Designing a nanobody against a restriction-modification specificity domain

The target comes from a Methylococcaceae protein containing a type I restriction-modification DNA specificity domain.

Target sequence: MKLLKQIATIRAGHPFRGKIEEDPNGNARVIQMKDVDAERGVNWDSLVVTDLPGKKQPDWLKPGDLLFAARGNRNFALLLEEVPFDTVLSPHFFHLTVKREAKVLPGFLAWQVNQEPIQQYLQKSSHGSQVQAIGRQELENMALAIPPLEKQHAIVALNKTWQQQLRVMVALTDNMQRTMTGITRQLLRDN

Starting nanobody: EVQLVESGGGLVQTGDSLRLSCAASGSLDGLIEAAWFRQAPGKQRELVARVSSKGGTFYADFAKVRFTISRDTAKQTVYLQMSSLRPEDTAVYYCAVHVGGRNYWGQGTQVTVSS

Computed backbone of the complex, before any changes:
């Protein structure tokens, strides 16, 4: 077992002073809680574009990084395989980057964080009764099982296949809903 | 499944203009953003300009006055109009797009600006 702080760098999301002002010519995209779903991932179309003032480099997301949703009705990790250019996380997230020497696949880390033993730890560690909030210290002290890379690759491959099947099922459900909406509109329009 | 092919690079003289084109061979439906990057010998790849699907643009400081990014949606093509070129603009220029949660990159086109 290893602690998360030994496996990954953990950074807070970008600090904003007040509400995020939309600027179509801004220098950054921001992932907010409303843009993220544990099963569907990030809704890239909905990201606000804004101007981040100041001289220091923002904590830009890189391909292969993870976000951790520290607030909400569920705490979870998502692998960001690829991101639009110049994207940051809002403060409701932690930005995780797997350390090169840790010999841990980012996809395996995301998978394990979302599994029941870790989820039980997160539920016990959350603050507040209405919104599950995880602090930096609780995240740092998360204990993870790290098998050899070969086993990690096998688990990641299996999970990718499973996620692909789920996406197909969701798409079929969405199509059925649109069909029912269309039928309803036709029936109501004609009488 | 998107492939990008850059064209329009070449050898030019200081002060010349050049238009780079980036043609996509897959669907760009659901495009979030298109961008041009460049990489000079011995340097890190750096953003030149980007344009969002909503038409917003952002330029690196060195590009703000001299370069213009644009799209022809019907042709699925992204352009970089470069004017007043300088020797320090010498680099391989790469086109990139973000579509459907994925980044796609072209192979690059060489731009060389002689003094």
């Amino acid at each position: 077992m290893k602690l998360l702080k030994q496996i990954a760098t953990i950074r807070a999301g970008h600090p904003f002073r007040g509400k995020i002002e939309e600027d179509p010519n801004g220098n950054a995209r921001v992932i907010q809680m409303k843009d993220v779903d544990a099963e569907r991932g990030v809704n890239w179309d909905s990201l606000v574009v804004t101007d981040l003032p100041g001289k220091k480099q923002p904590d830009w997301l890189k391909p292969g990084d993870l976000l951790f949703a520290a607030r909400g009705n569920r705490n979870f990790a998502l692998l960001l395989e690829e991101v639009p250019f110049d994207t940051v996380l809002s403060p409701h997230f932690f930005h995780l980057t797997v350390k090169r020497e840790a010999k841990v696949l980012p996809g395996f880390l995301a998978w394990q964080v979302n599994q029941e033993p870790i989820q039980q730890y997160l539920q016990k560690s959350s603050h507040g009764s209405q919104v599950q909030a995880i602090g930096r210290q609780e995240l740092e002290n998360m204990a993870l099982a790290i098998p050899p890379l070969e086993k990690q690759h096998a688990i990641v491959a299996l999970n990718k296949t499973w996620q692909q099947q789920l996406r197909v099922m969701v798409a079929l459900t969405d199509n059925m809903q649109r069909t029912m909406t269309g039928i309803t509109r036709q029936l109501l329009r004609d009488n | 499944e998107v492939q990008l092919v850059e064209s329009g690079g070449g050898l030019v003289q200081t002060g010349d203009s050049l238009r780079l084109s980036c043609a996509a061979s897959g669907s760009l439906d659901g495009l979030i953003e298109a961008a041009w990057f460049r990489q000079a010998p011995g340097k890190q790849r750096e953003l030149v300009a980007r344009v969002s699907s909503k038409g917003g643009t952002f330029y690196a400081d060195f590009a703000k006055v001299r370069f213009t990014i644009s799209r022809d949606t019907a042709k699925q093509t992204v352009y970089l109009q470069m004017s007043s070129l300088r020797p320090e603009d010498t680099a391989v220029y790469y086109c990139a797009v973000h579509v459907g949660g994925r980044n796609y990159w072209g192979q690059g086109t060489q731009v060389t600006v002689s003094s």

Positions are numbered sequentially along each chain, not by an antibody scheme. Nothing here was tested at the bench: all structures and binding effects are computed.

The starting nanobody gathers A35, F37, A96, N103 and W105 around the target's F85. In CDR1, I32 lies against target W44, D45 and P84, while E33 pairs with target R29. CDR2 follows the target's N25–N27 loop and reaches its D86, and CDR3 runs along its E82–P84 stretch. Each step alters the parent sequence, the best design so far. Substitutions are always in the nanobody.

1. We begin with R50→N and A96→G. R50 forms a salt bridge with target D86 and hydrogen-bonds to the backbone of target G26 and N27, while A96 touches target F85. The variant underperforms badly in silico and is dropped. It has no reliable placement, plausibly because asparagine lacks arginine's reach and charge, though the glycine may contribute.

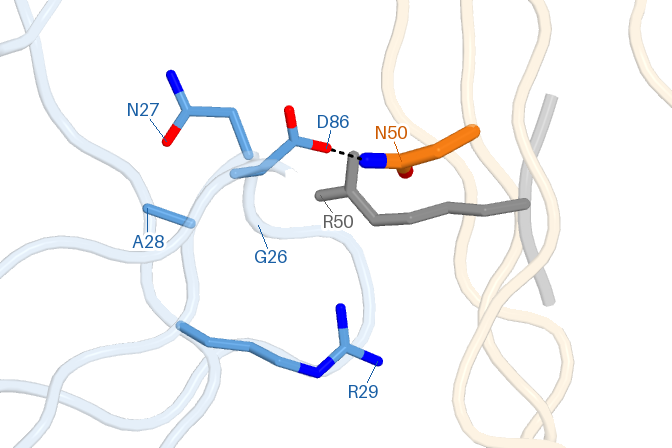
R50→N near target G26, N27, R29 and D86, with the old side chain gray, the new one orange and target residues blue. Dashes in these pictures mark polar contacts in a single prediction; the text follows the consensus of the predictions, so the two can differ.

2. E33→F is combined with R50→M. These residues form salt bridges with target R29 and D86, respectively. Computed binding goes down sharply, and the parent stays. No credible complex emerges, perhaps because hydrophobic side chains leave both target charges without partners.

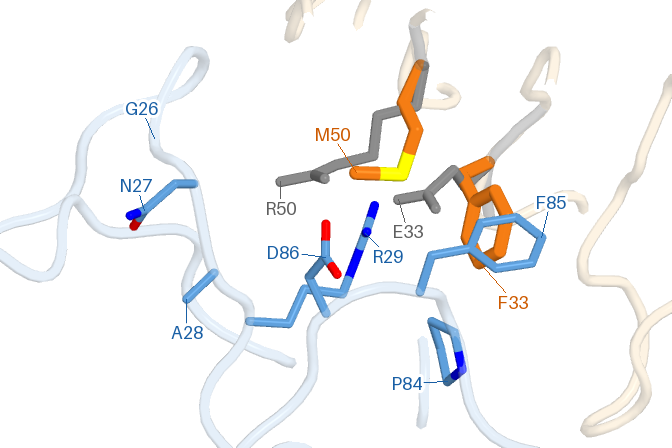
R50→M and E33→F with target R29, F85 and D86.

3. Next come I32→T, A35→I and S52→A. I32 rests on target W44, D45 and P84, A35 meets target F85, and S52 grazes target R29. Predicted affinity increases, making this the new parent sequence. T32 lies against target R29 and P84, A52 remains marginal, and the nanobody's H98 gains target W44. I35 may fill the space beside target F85 better, although E33 and A96 lose their packing on that ring and no substitution can be credited alone.

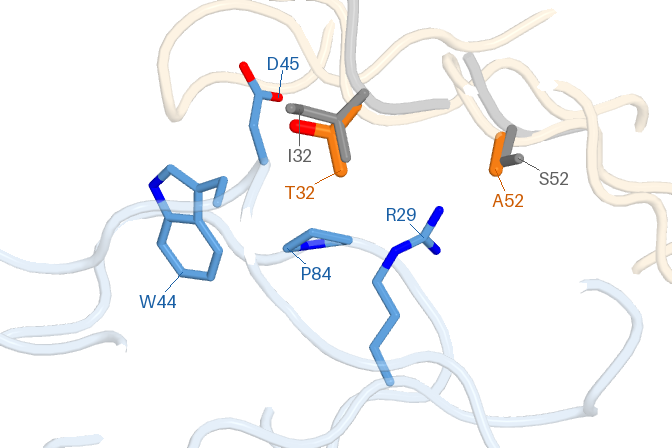
I32→T and S52→A with target R29, W44, D45 and P84.

4. R50→V accompanies G101→A. R50 holds target D86 and the N27 backbone, whereas G101 only brushes target W44 and E82. The pair comes out far behind in the prediction and is discarded. The binding mode becomes uncertain. Valine can supply none of arginine's polar bonds, which seems the likelier cause.

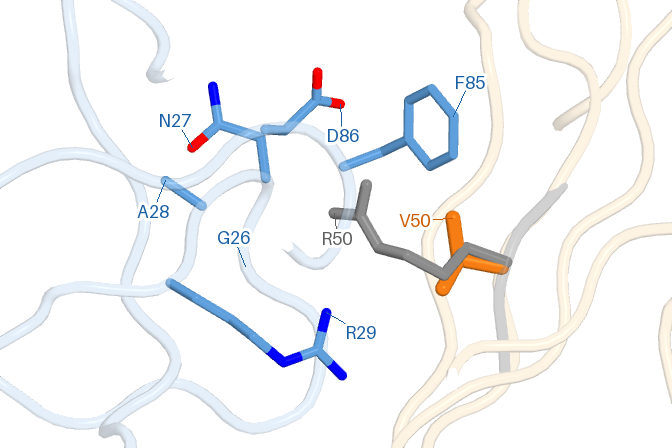
R50→V with target G26, N27, R29 and D86.

5. E33→R and G101→R each add an arginine. E33 pairs with target R29 and bonds to the target's F85 backbone, while G101 sits at the rim. This is computed to be strongly unfavorable, so neither is kept. The model cannot settle on a placement. Repulsion between R33 and target R29 is one reasonable explanation, and crowding at 101 is another.

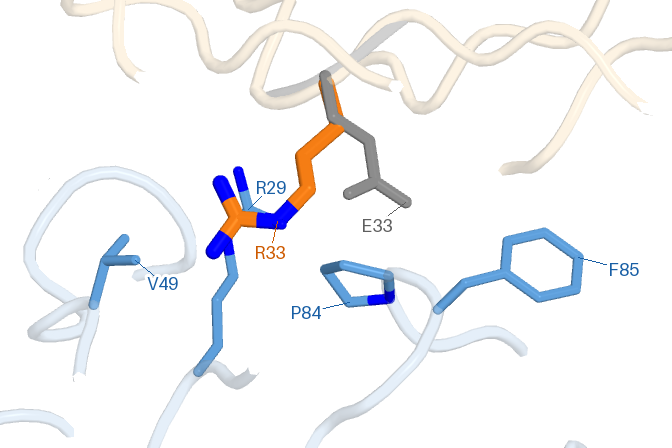
E33→R with target R29, P84 and F85.

6. N103→T is made alone. The asparagine lies against target E82, bonding to it through its own backbone and also to the backbone of target V83. Predicted affinity decreases steeply, and N103 is retained. The variant finds no dependable orientation, suggesting that the shorter, branched threonine cannot reproduce the amide's hydrogen-bond geometry.

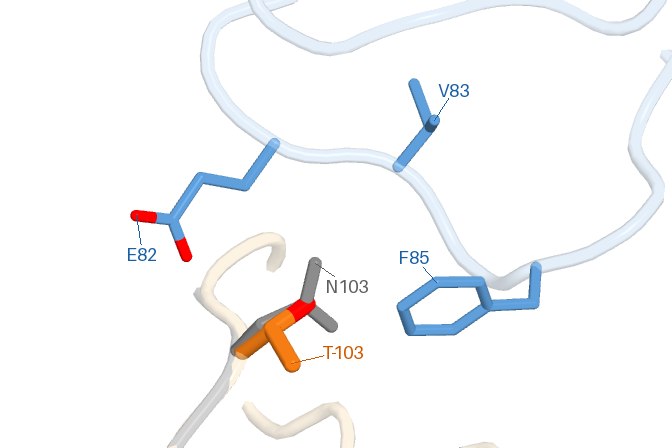
N103→T with target E82, V83 and F85.

7. Now consider E33→Q with H98→F. E33 has its salt bridge to target R29, and H98 contacts target W44, V83 and P84. The variant outperforms the parent in silico and replaces it. Q33 hydrogen-bonds to target R29, so a formal charge appears dispensable here. F98 keeps the histidine's partners and adds target E82, to which N103 gains a hydrogen bond. A phenyl ring probably suits this largely nonpolar patch, though the two effects are not separated.

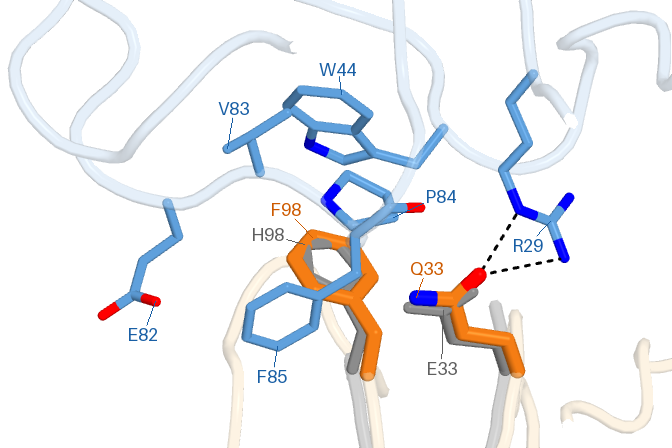
H98→F and E33→Q with target R29, W44, E82, V83 and P84.

8. F98→L changes the ring lying against target W44, E82, V83 and P84. Computed binding falls a long way, and F98 stays. With leucine, the complex is no longer predicted with confidence. Hydrophobicity alone seems insufficient, and a flat aromatic face may be needed.

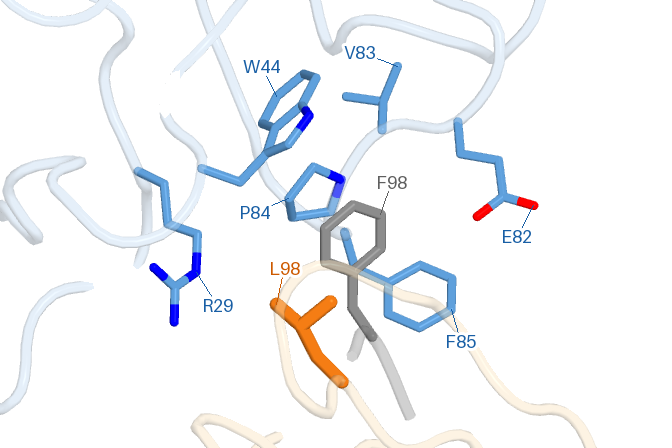
F98→L with target W44, E82, V83 and P84.

9. T32→I restores the starting residue. In the current parent, T32 hydrogen-bonds to target D45 and, through its backbone, to target R29. The reversion comes out ahead in the prediction and is carried forward. I32 keeps the backbone bond and rests on target W44 and D45, while Q33 trades target R29 for the F85 backbone. Covering the tryptophan is apparently worth more than threonine's polar bond. Step 3 may therefore have gained despite its threonine.

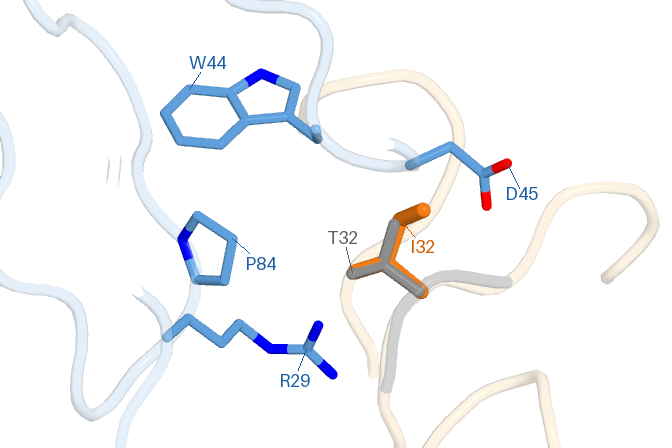
T32→I with target R29, W44, D45 and P84.

10. A52→S is paired with F58→Y. A52 skims target R29, and F58 leans on target N27. Predicted affinity is essentially unchanged, and the parent is kept. Both new residues make the same contacts as before, so the added hydroxyls seem to find nothing useful to do.

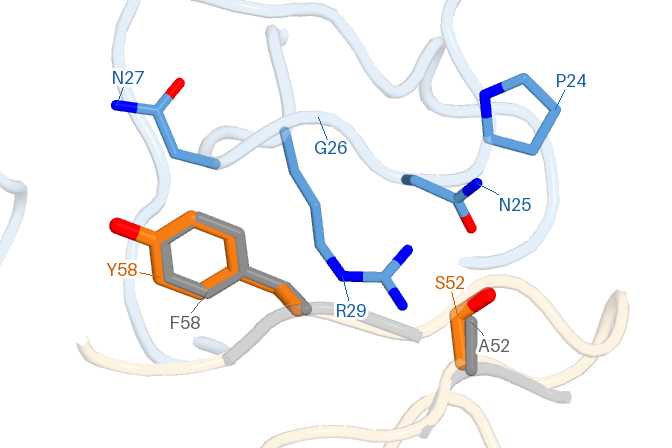
F58→Y and A52→S with target N25, N27 and R29.

11. The substitutions here are I32→V and G101→F. I32 covers target W44 and D45, while G101 hardly reaches target W44 and E82. Computed binding goes down, and both are rejected. V32 exchanges target D45 for P84 and F101 meets target W44, but N103 loses its backbone bond to target E82. The new ring may displace CDR3, or valine may fill its site less well.

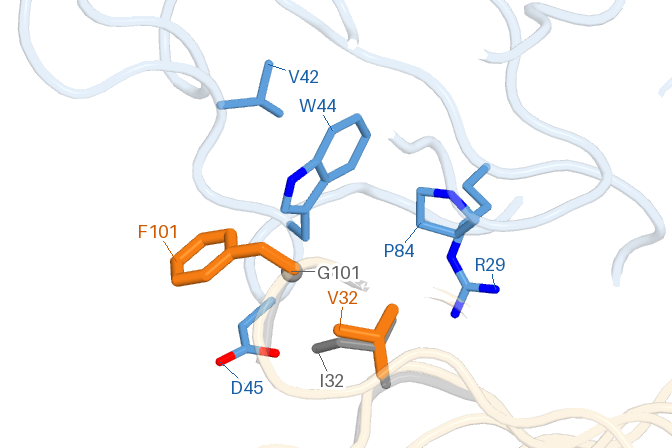
I32→V and G101→F with target R29, W44, D45 and P84.

12. S53→E, F58→Y and F98→Q are made together. S53 is just within reach of target D45, F58 contacts target N27, and F98 occupies the patch by target W44. The variant underperforms by a wide margin in silico and is set aside. The nanobody docks differently: E53 pairs with target R100, Q98 meets target L61, K62 and F85, and Y58 has no consistent partner. Since Y58 was tolerated in step 10, suspicion falls on the lost ring at 98 or the new charge near target D45.

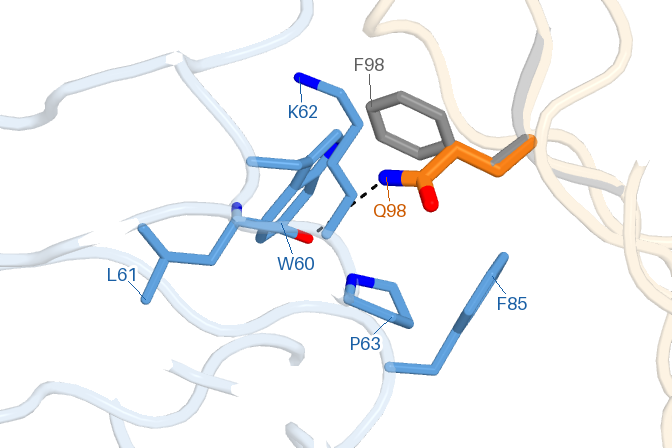
F98→Q with target L61, K62 and F85.

13. I32→H, R50→Y and F58→H alter the residues facing target W44, D86 and N27, respectively. Predicted affinity decreases greatly, leaving the parent in place. No trustworthy arrangement is found. Losing the R50 salt bridge fits the earlier results, but the histidines could share the blame.

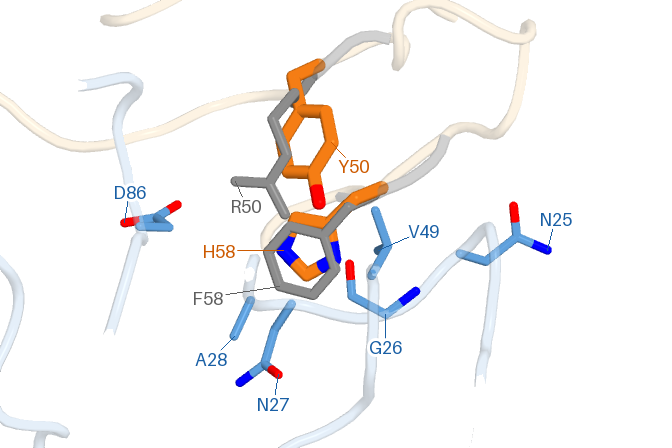
R50→Y and F58→H with target N25, G26, N27 and D86.

14. F98→W enlarges the ring that contacts target W44, E82, V83 and P84. The substitution is computed to be highly unfavorable and is not adopted. W98 touches the same residues, so its own contacts do not explain the loss. However, Q33 loses its bond to the target's F85 backbone and N103 its backbone bond to target E82, hinting that the extra bulk disturbs its neighbors.

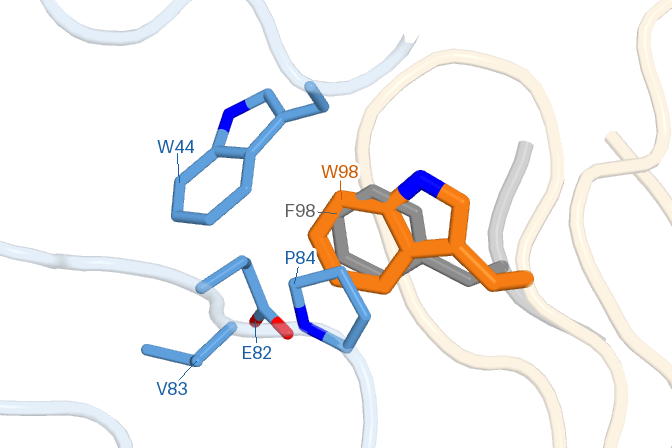
F98→W with target W44, E82, V83 and P84.

15. S53→F joins R102→Q. The old residues have only glancing contact with target D45 and E82, respectively. The pair comes out behind in the prediction, so the parent stands. F53 just reaches target R29 and Q102 stays peripheral, while N103 again loses its backbone bond to target E82. Removing a positive charge near that glutamate may matter, but the contacts leave the cause open.

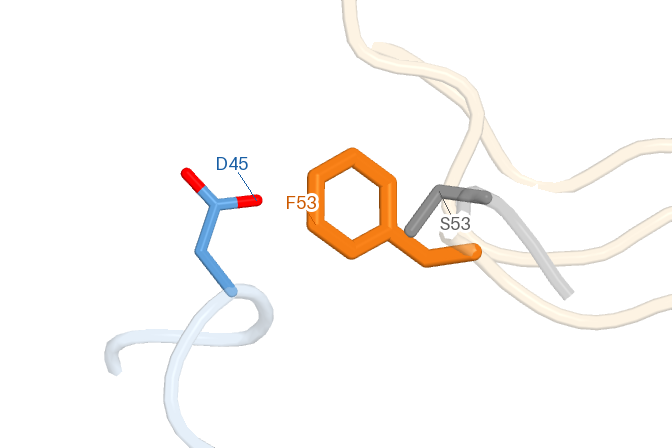
S53→F with target D45.

16. I32→T, A52→G and F98→M are combined. I32 and F98 both contact target W44, and A52 grazes target R29. Computed binding drops heavily, and the variant is discarded. Its position on the target is unresolved, consistent with the preference for isoleucine in step 9 and for phenylalanine in step 8.

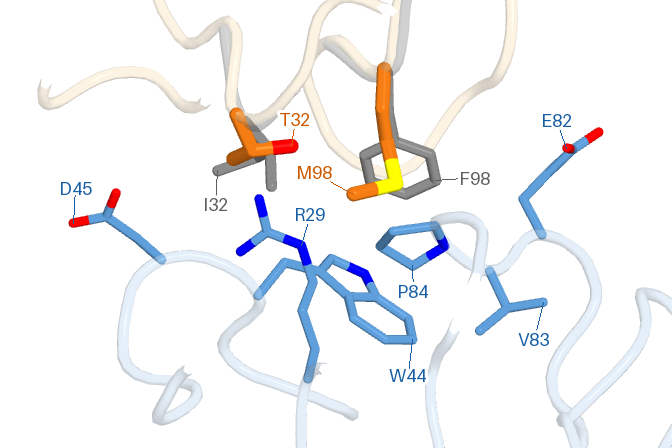
F98→M and I32→T with target R29, W44, D45 and P84.

The best design is the one from step 9, carrying E33→Q, A35→I, S52→A and H98→F. It far outperforms the start in silico, with a confidently predicted interface.

Final nanobody: EVQLVESGGGLVQTGDSLRLSCAASGSLDGLIQAIWFRQAPGKQRELVARVASKGGTFYADFAKVRFTISRDTAKQTVYLQMSSLRPEDTAVYYCAVFVGGRNYWGQGTQVTVSS

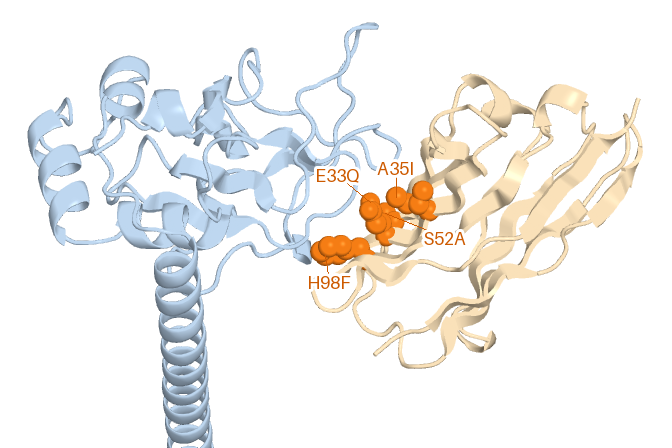
The final complex, with the target pale blue, the nanobody pale orange and side chains that differ from the start as orange spheres.

The predictions favor a snug nonpolar core: I32 and F98 against target W44, and I35, F37 and W105 around target F85. Position 98 is particular about shape, since both leucine and tryptophan fare much worse than phenylalanine.

Around that core, they favor keeping N103 for target E82 and V83, and R50 for target D86 and the G26–N27 backbone. Every variant lacking R50 does poorly, although it is never changed alone. Position 33 accepts glutamine or glutamate, while phenylalanine and arginine appear only in unfavorable combinations. Alanine or serine suits 52, and phenylalanine or tyrosine suits 58. The predictions also caution against enlarging G101 or S53, though these too change only alongside other residues, and against substitutions that disturb N103's backbone bond to target E82.